Interviewer: The target is a Klebsiella glycosyltransferase family 2 protein, possibly a single domain of it: MCKVSVIVPVYNVEKYLPECIDSLLKQTFEDVEFIFVNDGSTDLSSNILEKYKELDQRIIIINKTNGGVVTTRPIGLKSATGQYIMFLDSDDTLPPNAIETMYSLANSNNCERLC

The starting minibinder has 77 residues: SPTLFERFFSQSPAVKAYFSENPELSEEEREEFIEEAEEFLELNWDDSYAKAGQSAEEIFEELEEIMEEFIERRRNQ

The two are predicted to dock like this:
């Protein structure tokens, strides 16, 4: 059981995905799983995910067909094992201490809701 | 390690109450109920903020409300 699960929906984001993944692999917080849910991409997104998974075992890939009516985030949520859940868009990045900062604040104030 | 949905179903008050109220359900019927509930949860869960962290417990509160709706619909059918 990890402490943090980061869920990243992926659909045709080959241009942005390497920067997104690189920012996650550089996080100072290590007890984390990265769940990428590939919503039936037709570009190089799937190939990029597989290459990065060879480099870091914290990466989890869930492939689904593009369904239009099925939201991608709940599928990642269903599979998560973390104490805390974060979502990240595949065209965005996180600063190196972002997960560590979130975990420290959440863990010191368990009764407060995070936004 | 158990998944978030596995953890939710193991502790949900609504699920526990439903199985208590329907003790005649076979193991197969209980499994079918869980499968249908999972689909309903997947379709009805609202997004949370993309970069904000949420505890599993906060998510369980959201799922519990949806589970209560699922059970209410079954009682009305």
């Amino acid at each position: 059981m990890c402490k943090v699960s980061v869920i990243v929906p992926v659909y045709n984001v080959e241009k942005y995905l390497p920067e997104c993944i690189d920012s996650l692999l550089k996080q100072t917080f290590e007890d984390v799983e990265f769940i990428f849910v590939n919503d039936g991409s037709t570009d190089l997104s799937s190939n990029i995910l597989e290459k990065y998974k060879e480099l870091d075992q914290r990466i989890i890939i869930i492939n689904k067909t593009n369904g239009g009516v099925v939201t991608t985030r709940p599928i990642g949520l269903k599979s998560a094992t973390g104490q805390y859940i974060m979502f990240l868009d595949s065209d965005d990045t996180l600063p190196p201490n972002a997960i560590e900062t979130m975990y420290s604040l959440a863990n010191s104030n368990n009764c407060e809701r995070l936004c | 390690s158990p998944t978030l949905f596995e953890r939710f179903f193991s502790q949900s008050p609504a699920v526990k109450a439903y199985f208590s109220e329907n003790p005649e359900l076979s193991e197969e019927e209980r499994e079918e109920f869980i499968e249908e509930a999972e689909e309903f949860l997947e379709l009805n869960w609202d997004d949370s903020y993309a970069k904000a962290g949420q505890s599993a417990e906060e998510i369980f509160e959201e799922l519990e409300e949806i589970m209560e709706e699922f059970i209410e619909r079954r009682r009305n059918q």

Where do they meet?

Designer: The binder lies across a target helix bearing Arg73, Pro74, Leu77 and Lys78, and pairs its backbone with the target strand running through Ile85 and Phe87. All structures and binding outcomes here are computed, with no measurements behind them.

Interviewer: The first mutant changes the binder by p.Leu4Ser and p.Phe5Tyr. Leu4 rests on the target's Leu77 and Ile85, and Phe5 on its Lys78. What happens?

Designer: The pair is predicted to destabilize the complex strongly. Ser4 adds a hydrogen bond to the backbone of target Ala80 but loses Ile85, while Tyr5 adds contact with Leu77. The lost hydrophobic packing probably outweighs these gains. The starting design stays the template, the best so far on which each mutant is built.

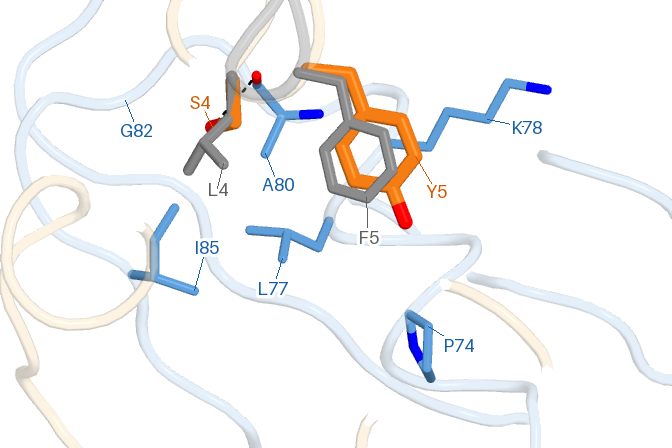
p.Leu4Ser and p.Phe5Tyr near target Leu77, Lys78 and Ile85, with old side chains gray, new ones orange and target residues blue. The close-ups each come from a single predicted structure, whose polar contacts are dashed; the discussion ignores those that don't recur across predictions.

Interviewer: What about p.Ser1Thr with p.Gly53Ile? Ser1 hydrogen-bonds to the backbone of target Met1, and Gly53 only grazes the target's Ile85, Met86 and Met102.

Designer: They are predicted to destabilize the complex. Ile53 packs against Tyr84, Met86 and Met102, but Thr1 loses the hydrogen bond and binder Ala50 leaves target Phe87. Isoleucine's branching may fit awkwardly, though either mutation could be responsible.

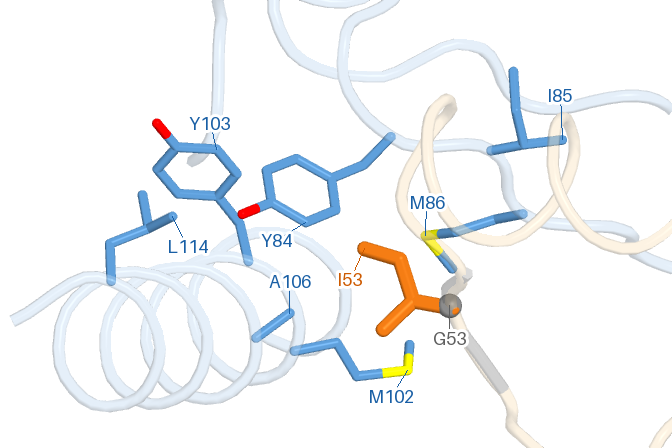
p.Gly53Ile near target Tyr84, Met86 and Met102.

Interviewer: And p.Glu42Asp with p.Tyr49Gln? Glu42 forms a salt bridge with target Lys78, while Tyr49 has no lasting contact.

Designer: A large destabilization is predicted. Asp42 keeps the bridge and touches Pro74, Gln49 stays clear of the target, and binder Leu4 slips off Ile85. These modest shifts don't explain so large a loss.

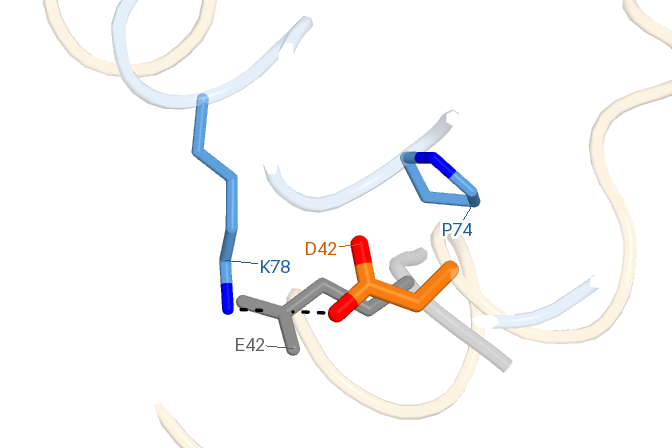
p.Glu42Asp beside target Pro74 and Lys78.

Interviewer: Take p.Trp45Leu with p.Tyr49Phe. Trp45 covers the target's Pro74, Leu77 and Phe87, and Tyr49 is still unengaged.

Designer: This mutant is predicted to destabilize the complex. Leu45 reaches only Pro74, with Phe49 taking over Leu77 and Phe87. One broad ring at 45 seems to cover this patch better.

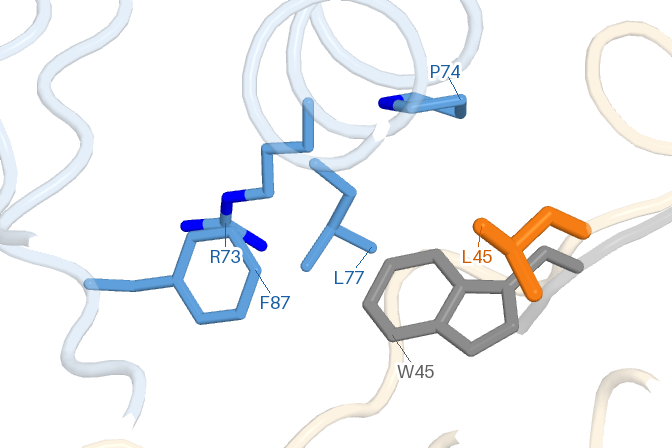
p.Trp45Leu near target Pro74, Leu77 and Phe87.

Interviewer: How about p.Ser1Asn with p.Glu58Arg? Ser1 touches the target's Met1 and Thr81, and Glu58 brushes its Arg113.

Designer: The complex is predicted to lose stability. Asn1 retains only Thr81, and Arg58 finds no steady partner. Losing the Met1 hydrogen bond may matter, as may reversing a charge near an arginine.

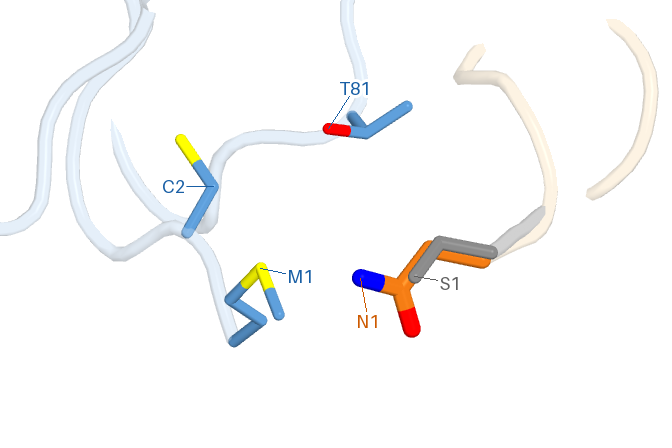
p.Ser1Asn near target Met1 and Thr81.

Interviewer: Next come p.Pro2Ala and p.Ala56Leu. Pro2 skims the target's Met1, Ala80 and Thr81, and Ala56 pairs its backbone with target Gln83.

Designer: They are predicted to destabilize the complex severely, and the binder has no reliable placement from which to read contacts. Leucine might crowd the backbone pairing, but that is conjecture.

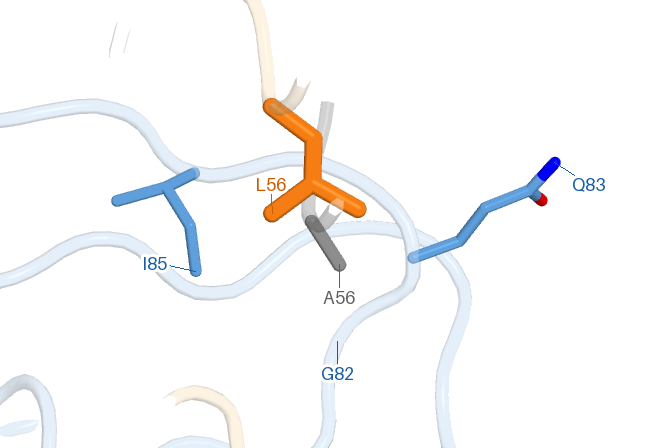
p.Ala56Leu near target Gly82, Gln83 and Ile85.

Interviewer: What of p.Gly53Met with p.Gln54Tyr? Gly53 hardly meets the target, and Gln54 makes a backbone hydrogen bond with its Ile85.

Designer: Together they are predicted to stabilize the complex, and this becomes the template. Met53 nestles among the target's Val4, Tyr84, Met86, Met102 and Tyr103. Tyr54 keeps the backbone bond and leans on Phe87, as binder Tyr49 now does too. Burying hydrophobic surface on both faces of the paired strands likely helps, though the credit can't be divided.

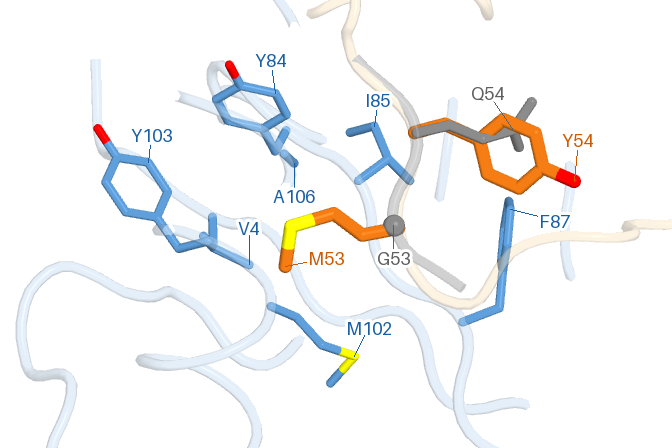
p.Gly53Met and p.Gln54Tyr near target Val4, Tyr84, Phe87, Met102 and Tyr103.

Interviewer: Then p.Leu4Phe with p.Tyr54Ser? Leu4 packs against target Ile85, and Tyr54 against target Phe87.

Designer: Predicted stability falls sharply. Phe4 touches Leu77 and Ile85, but Ser54 keeps only its backbone bond, and binder Tyr49 also leaves Phe87. Uncovering that ring is a plausible cost, and Phe4 may be too bulky.

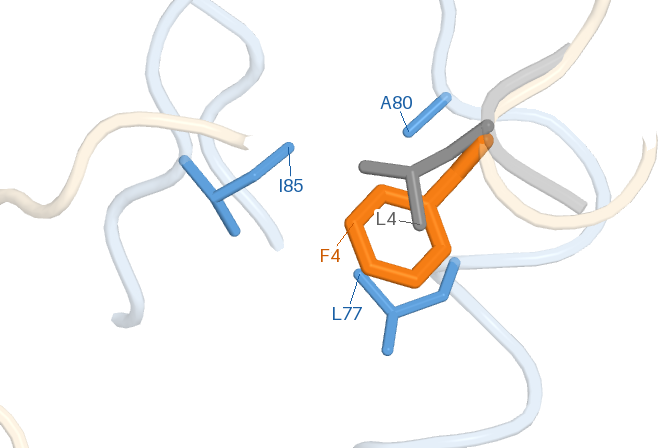
p.Leu4Phe near target Leu77, Ala80 and Ile85.

Interviewer: Consider p.Asp47Tyr with p.Glu57Arg. Asp47 touches target Val70 and forms a salt bridge with Arg73, while Glu57 has no regular partner.

Designer: These are predicted to destabilize the complex. Tyr47 packs on Arg73 and Phe87 without the bridge, and the binder's Tyr49 and Tyr54 lose Phe87. Arg57 sits near target Arg113, so both charge changes look unfavorable.

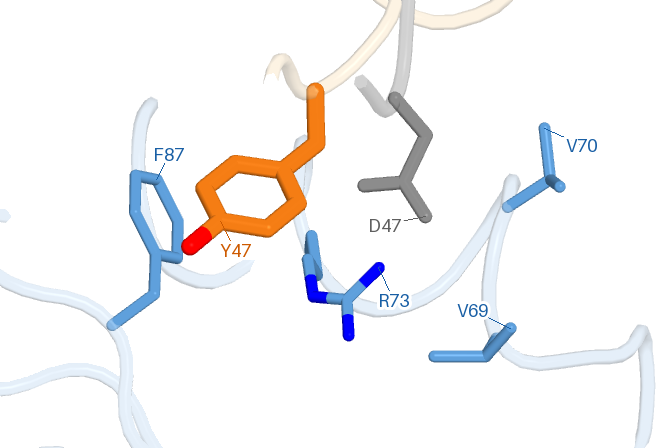
p.Asp47Tyr near target Val70, Arg73 and Phe87.

Interviewer: And p.Glu38Gln with p.Tyr54His? Glu38 pairs with the charge of target Lys78, and Tyr54 lies on target Phe87.

Designer: The prediction is a much less stable complex. Gln38 scarcely reaches Lys78, and both His54 and binder Tyr49 miss Phe87. Giving up a salt bridge and aromatic packing together probably accounts for it.

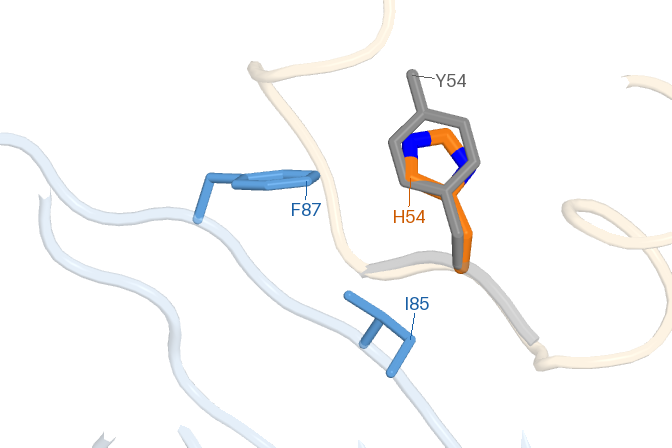
p.Tyr54His near target Ile85 and Phe87.

Interviewer: What about p.Trp45Phe with p.Lys51Asn? In this template Trp45 touches the target's Pro74 and Leu77, and Lys51 holds no steady contact.

Designer: This mutant is predicted to stabilize the complex and takes over as template. Phe45 spans Pro74, Leu77 and Phe87. Asn51 hydrogen-bonds to the target's Arg73 and Asp89 and touches Phe87, while binder Tyr49 gains a backbone bond to Arg73. An amide both donates and accepts hydrogen bonds, which may suit these oppositely charged partners.

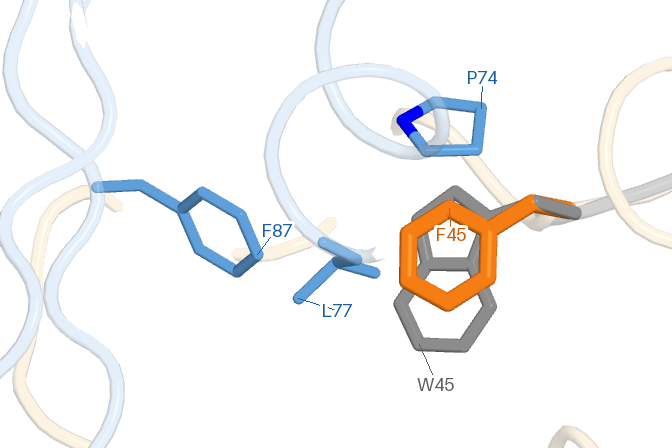
p.Trp45Phe near target Pro74, Leu77 and Phe87.

Interviewer: Now p.Phe19Tyr with p.Glu42Ile. Phe19 makes no consistent target contact, while Glu42 touches target Pro74 and keeps its bridge to Lys78.

Designer: Stabilization is predicted, so both mutations enter the template. Ile42 trades the bridge for packing on the target's Thr71, Pro74 and Ile75, and Tyr19 stays off the interface. The hydrophobic fit is the likelier cause, with binder Glu38 still serving Lys78.

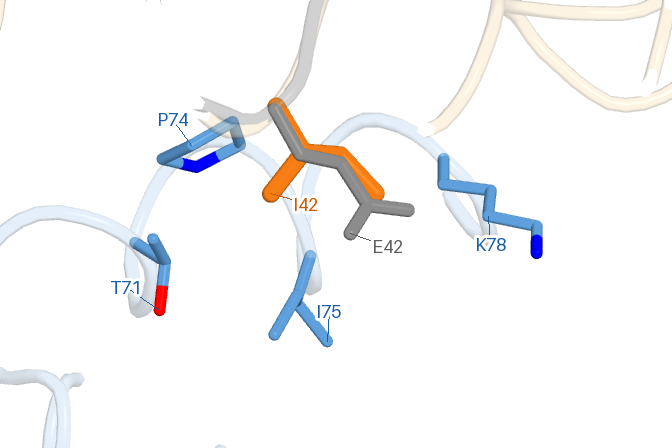
p.Glu42Ile near target Thr71, Pro74, Ile75 and Lys78.

Interviewer: How do p.Phe5Met and p.Tyr54Glu fare? Phe5 lies against the target's Leu77 and Lys78, and Tyr54 against its Phe87.

Designer: They are predicted to destabilize the complex. Met5 keeps both contacts and adds a backbone bond to Leu77, but Glu54 and binder Tyr49 lose Phe87. That loss recurs with every replacement of Tyr54, suggesting the two tyrosines support each other.

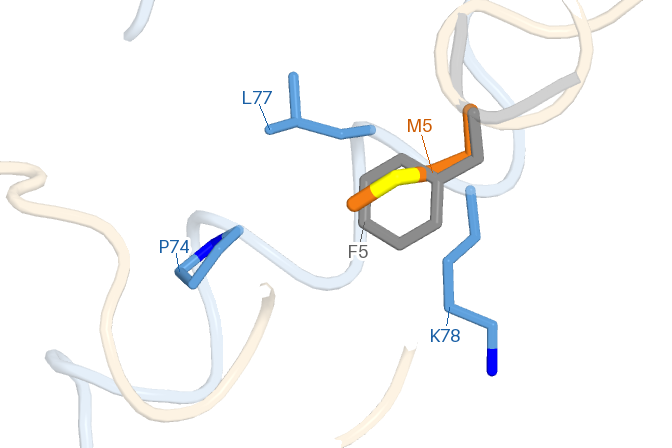
p.Phe5Met near target Pro74, Leu77 and Lys78.

Interviewer: And p.Thr3Asp with p.Phe5Glu? Thr3 hydrogen-bonds to the backbone of target Lys78 and touches Ser79, while Phe5 covers Leu77 and Lys78.

Designer: A far less stable complex is predicted. Both acids touch Lys78 without forming salt bridges, and the backbone bond and Phe5's Leu77 contact disappear. The binder's Tyr49 and Asn51 also lose their bonds to Arg73. Nearby positive charge apparently can't repay the lost fit.

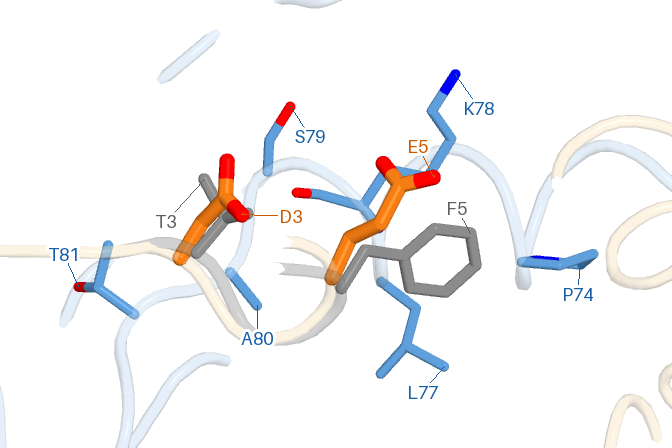
p.Thr3Asp and p.Phe5Glu near target Leu77, Lys78 and Ser79.

Interviewer: What of p.Tyr49Met with p.Ala52Gly? Tyr49 bonds through its backbone to target Arg73 and packs on Phe87, and Ala52 pairs its backbone with Phe87.

Designer: Predicted stability is essentially unchanged, and the template stays. Met49 and Gly52 preserve all those contacts, probably because backbone bonds need no particular side chain and methionine can also cover a ring.

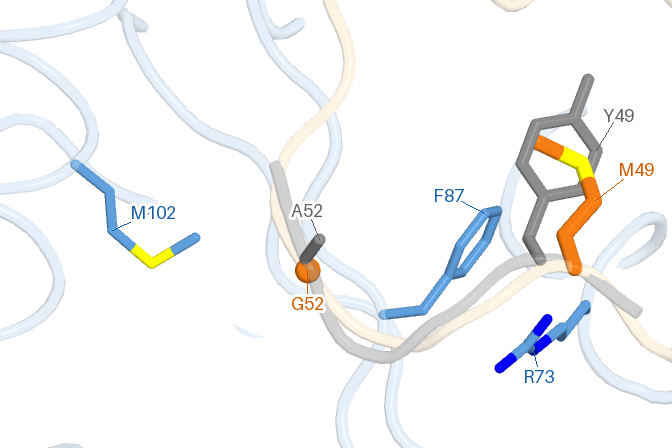
p.Ala52Gly and p.Tyr49Met near target Arg73 and Phe87.

Interviewer: Take p.Arg7Glu with p.Phe45Asn. Arg7 hydrogen-bonds to the target backbone at Thr81 and Gly82, and Phe45 spans its Pro74, Leu77 and Phe87.

Designer: The pair is predicted to destabilize the complex. Glu7 disengages and Asn45 keeps only Pro74. Presumably glutamate can't donate to backbone carbonyls as arginine does, and asparagine is too small and polar for the patch.

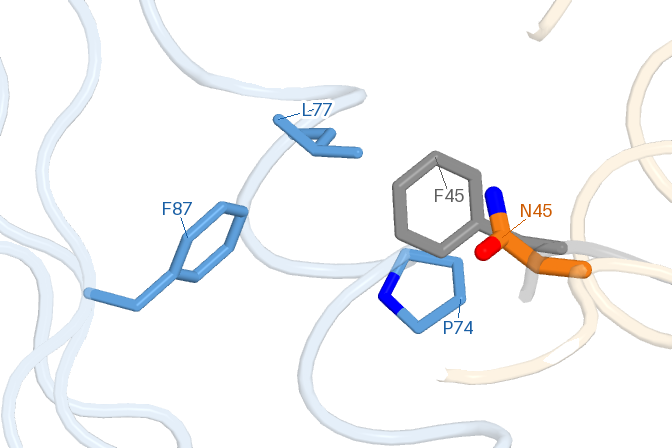
p.Phe45Asn near target Pro74, Leu77 and Phe87.

Interviewer: And p.Leu4Tyr with p.Phe45Met? Leu4 sits against the target's Ala80 and Ile85, and Phe45 covers that same patch.

Designer: They are predicted to destabilize the complex greatly. Tyr4 gains contacts, including hydrogen bonds to the target backbone at Gly82 and Gln83, but binder Ala56 loses its pairing with Gln83. Met45 leaves Phe87, and binder Asn51 loses Arg73 and Phe87. Tyrosine may wedge into the strand pairing, so extra contacts need not mean a better fit.

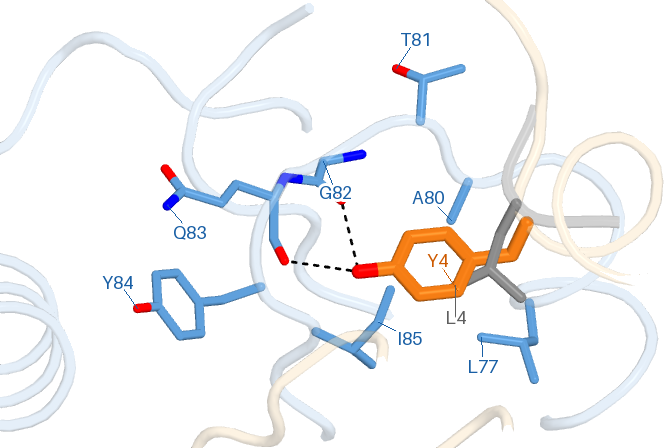
p.Leu4Tyr near target Ala80, Gly82, Gln83 and Ile85.

Interviewer: Which design comes out best?

Designer: The template carrying p.Phe19Tyr, p.Glu42Ile, p.Trp45Phe, p.Lys51Asn, p.Gly53Met and p.Gln54Tyr. It is predicted, with a confidently modelled interface, to form a far more stable complex than the start: SPTLFERFFSQSPAVKAYYSENPELSEEEREEFIEEAEEFLILNFDDSYANAMYSAEEIFEELEEIMEEFIERRRNQ

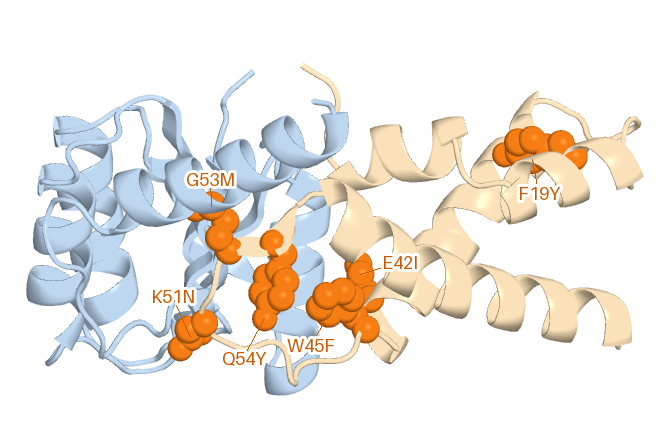
The final complex, with the target pale blue, the binder pale orange and side chains that differ from the start as orange spheres.

Interviewer: So what does this target want from a binder?

Designer: The predictions favor backbone pairing from binder positions 52, 54 and 56 to the target's Phe87, Ile85 and Gln83, flanked by hydrophobic side chains. That means flexible methionine at 53 reaching Met102 and Tyr103, tyrosine at 54 on Phe87, phenylalanine at 45 across Pro74, Leu77 and Phe87, and isoleucine at 42 against the target helix. Leucine at 4 and phenylalanine at 5 are worth keeping, while 49 tolerates methionine.

On the polar side, they favor binder Asn51 between the target's Arg73 and Asp89, Asp47 near Arg73, Glu38 on Lys78, and Ser1, Thr3 and Arg7 bonding to target backbone. They disfavor serine or aromatics at 4, acids at 3, 5 and 7, nonaromatic residues at 45, replacing Tyr54, and possibly bulk at 56 or positive charge near target Arg113. Because the mutations come in pairs, each single-position preference remains an inference.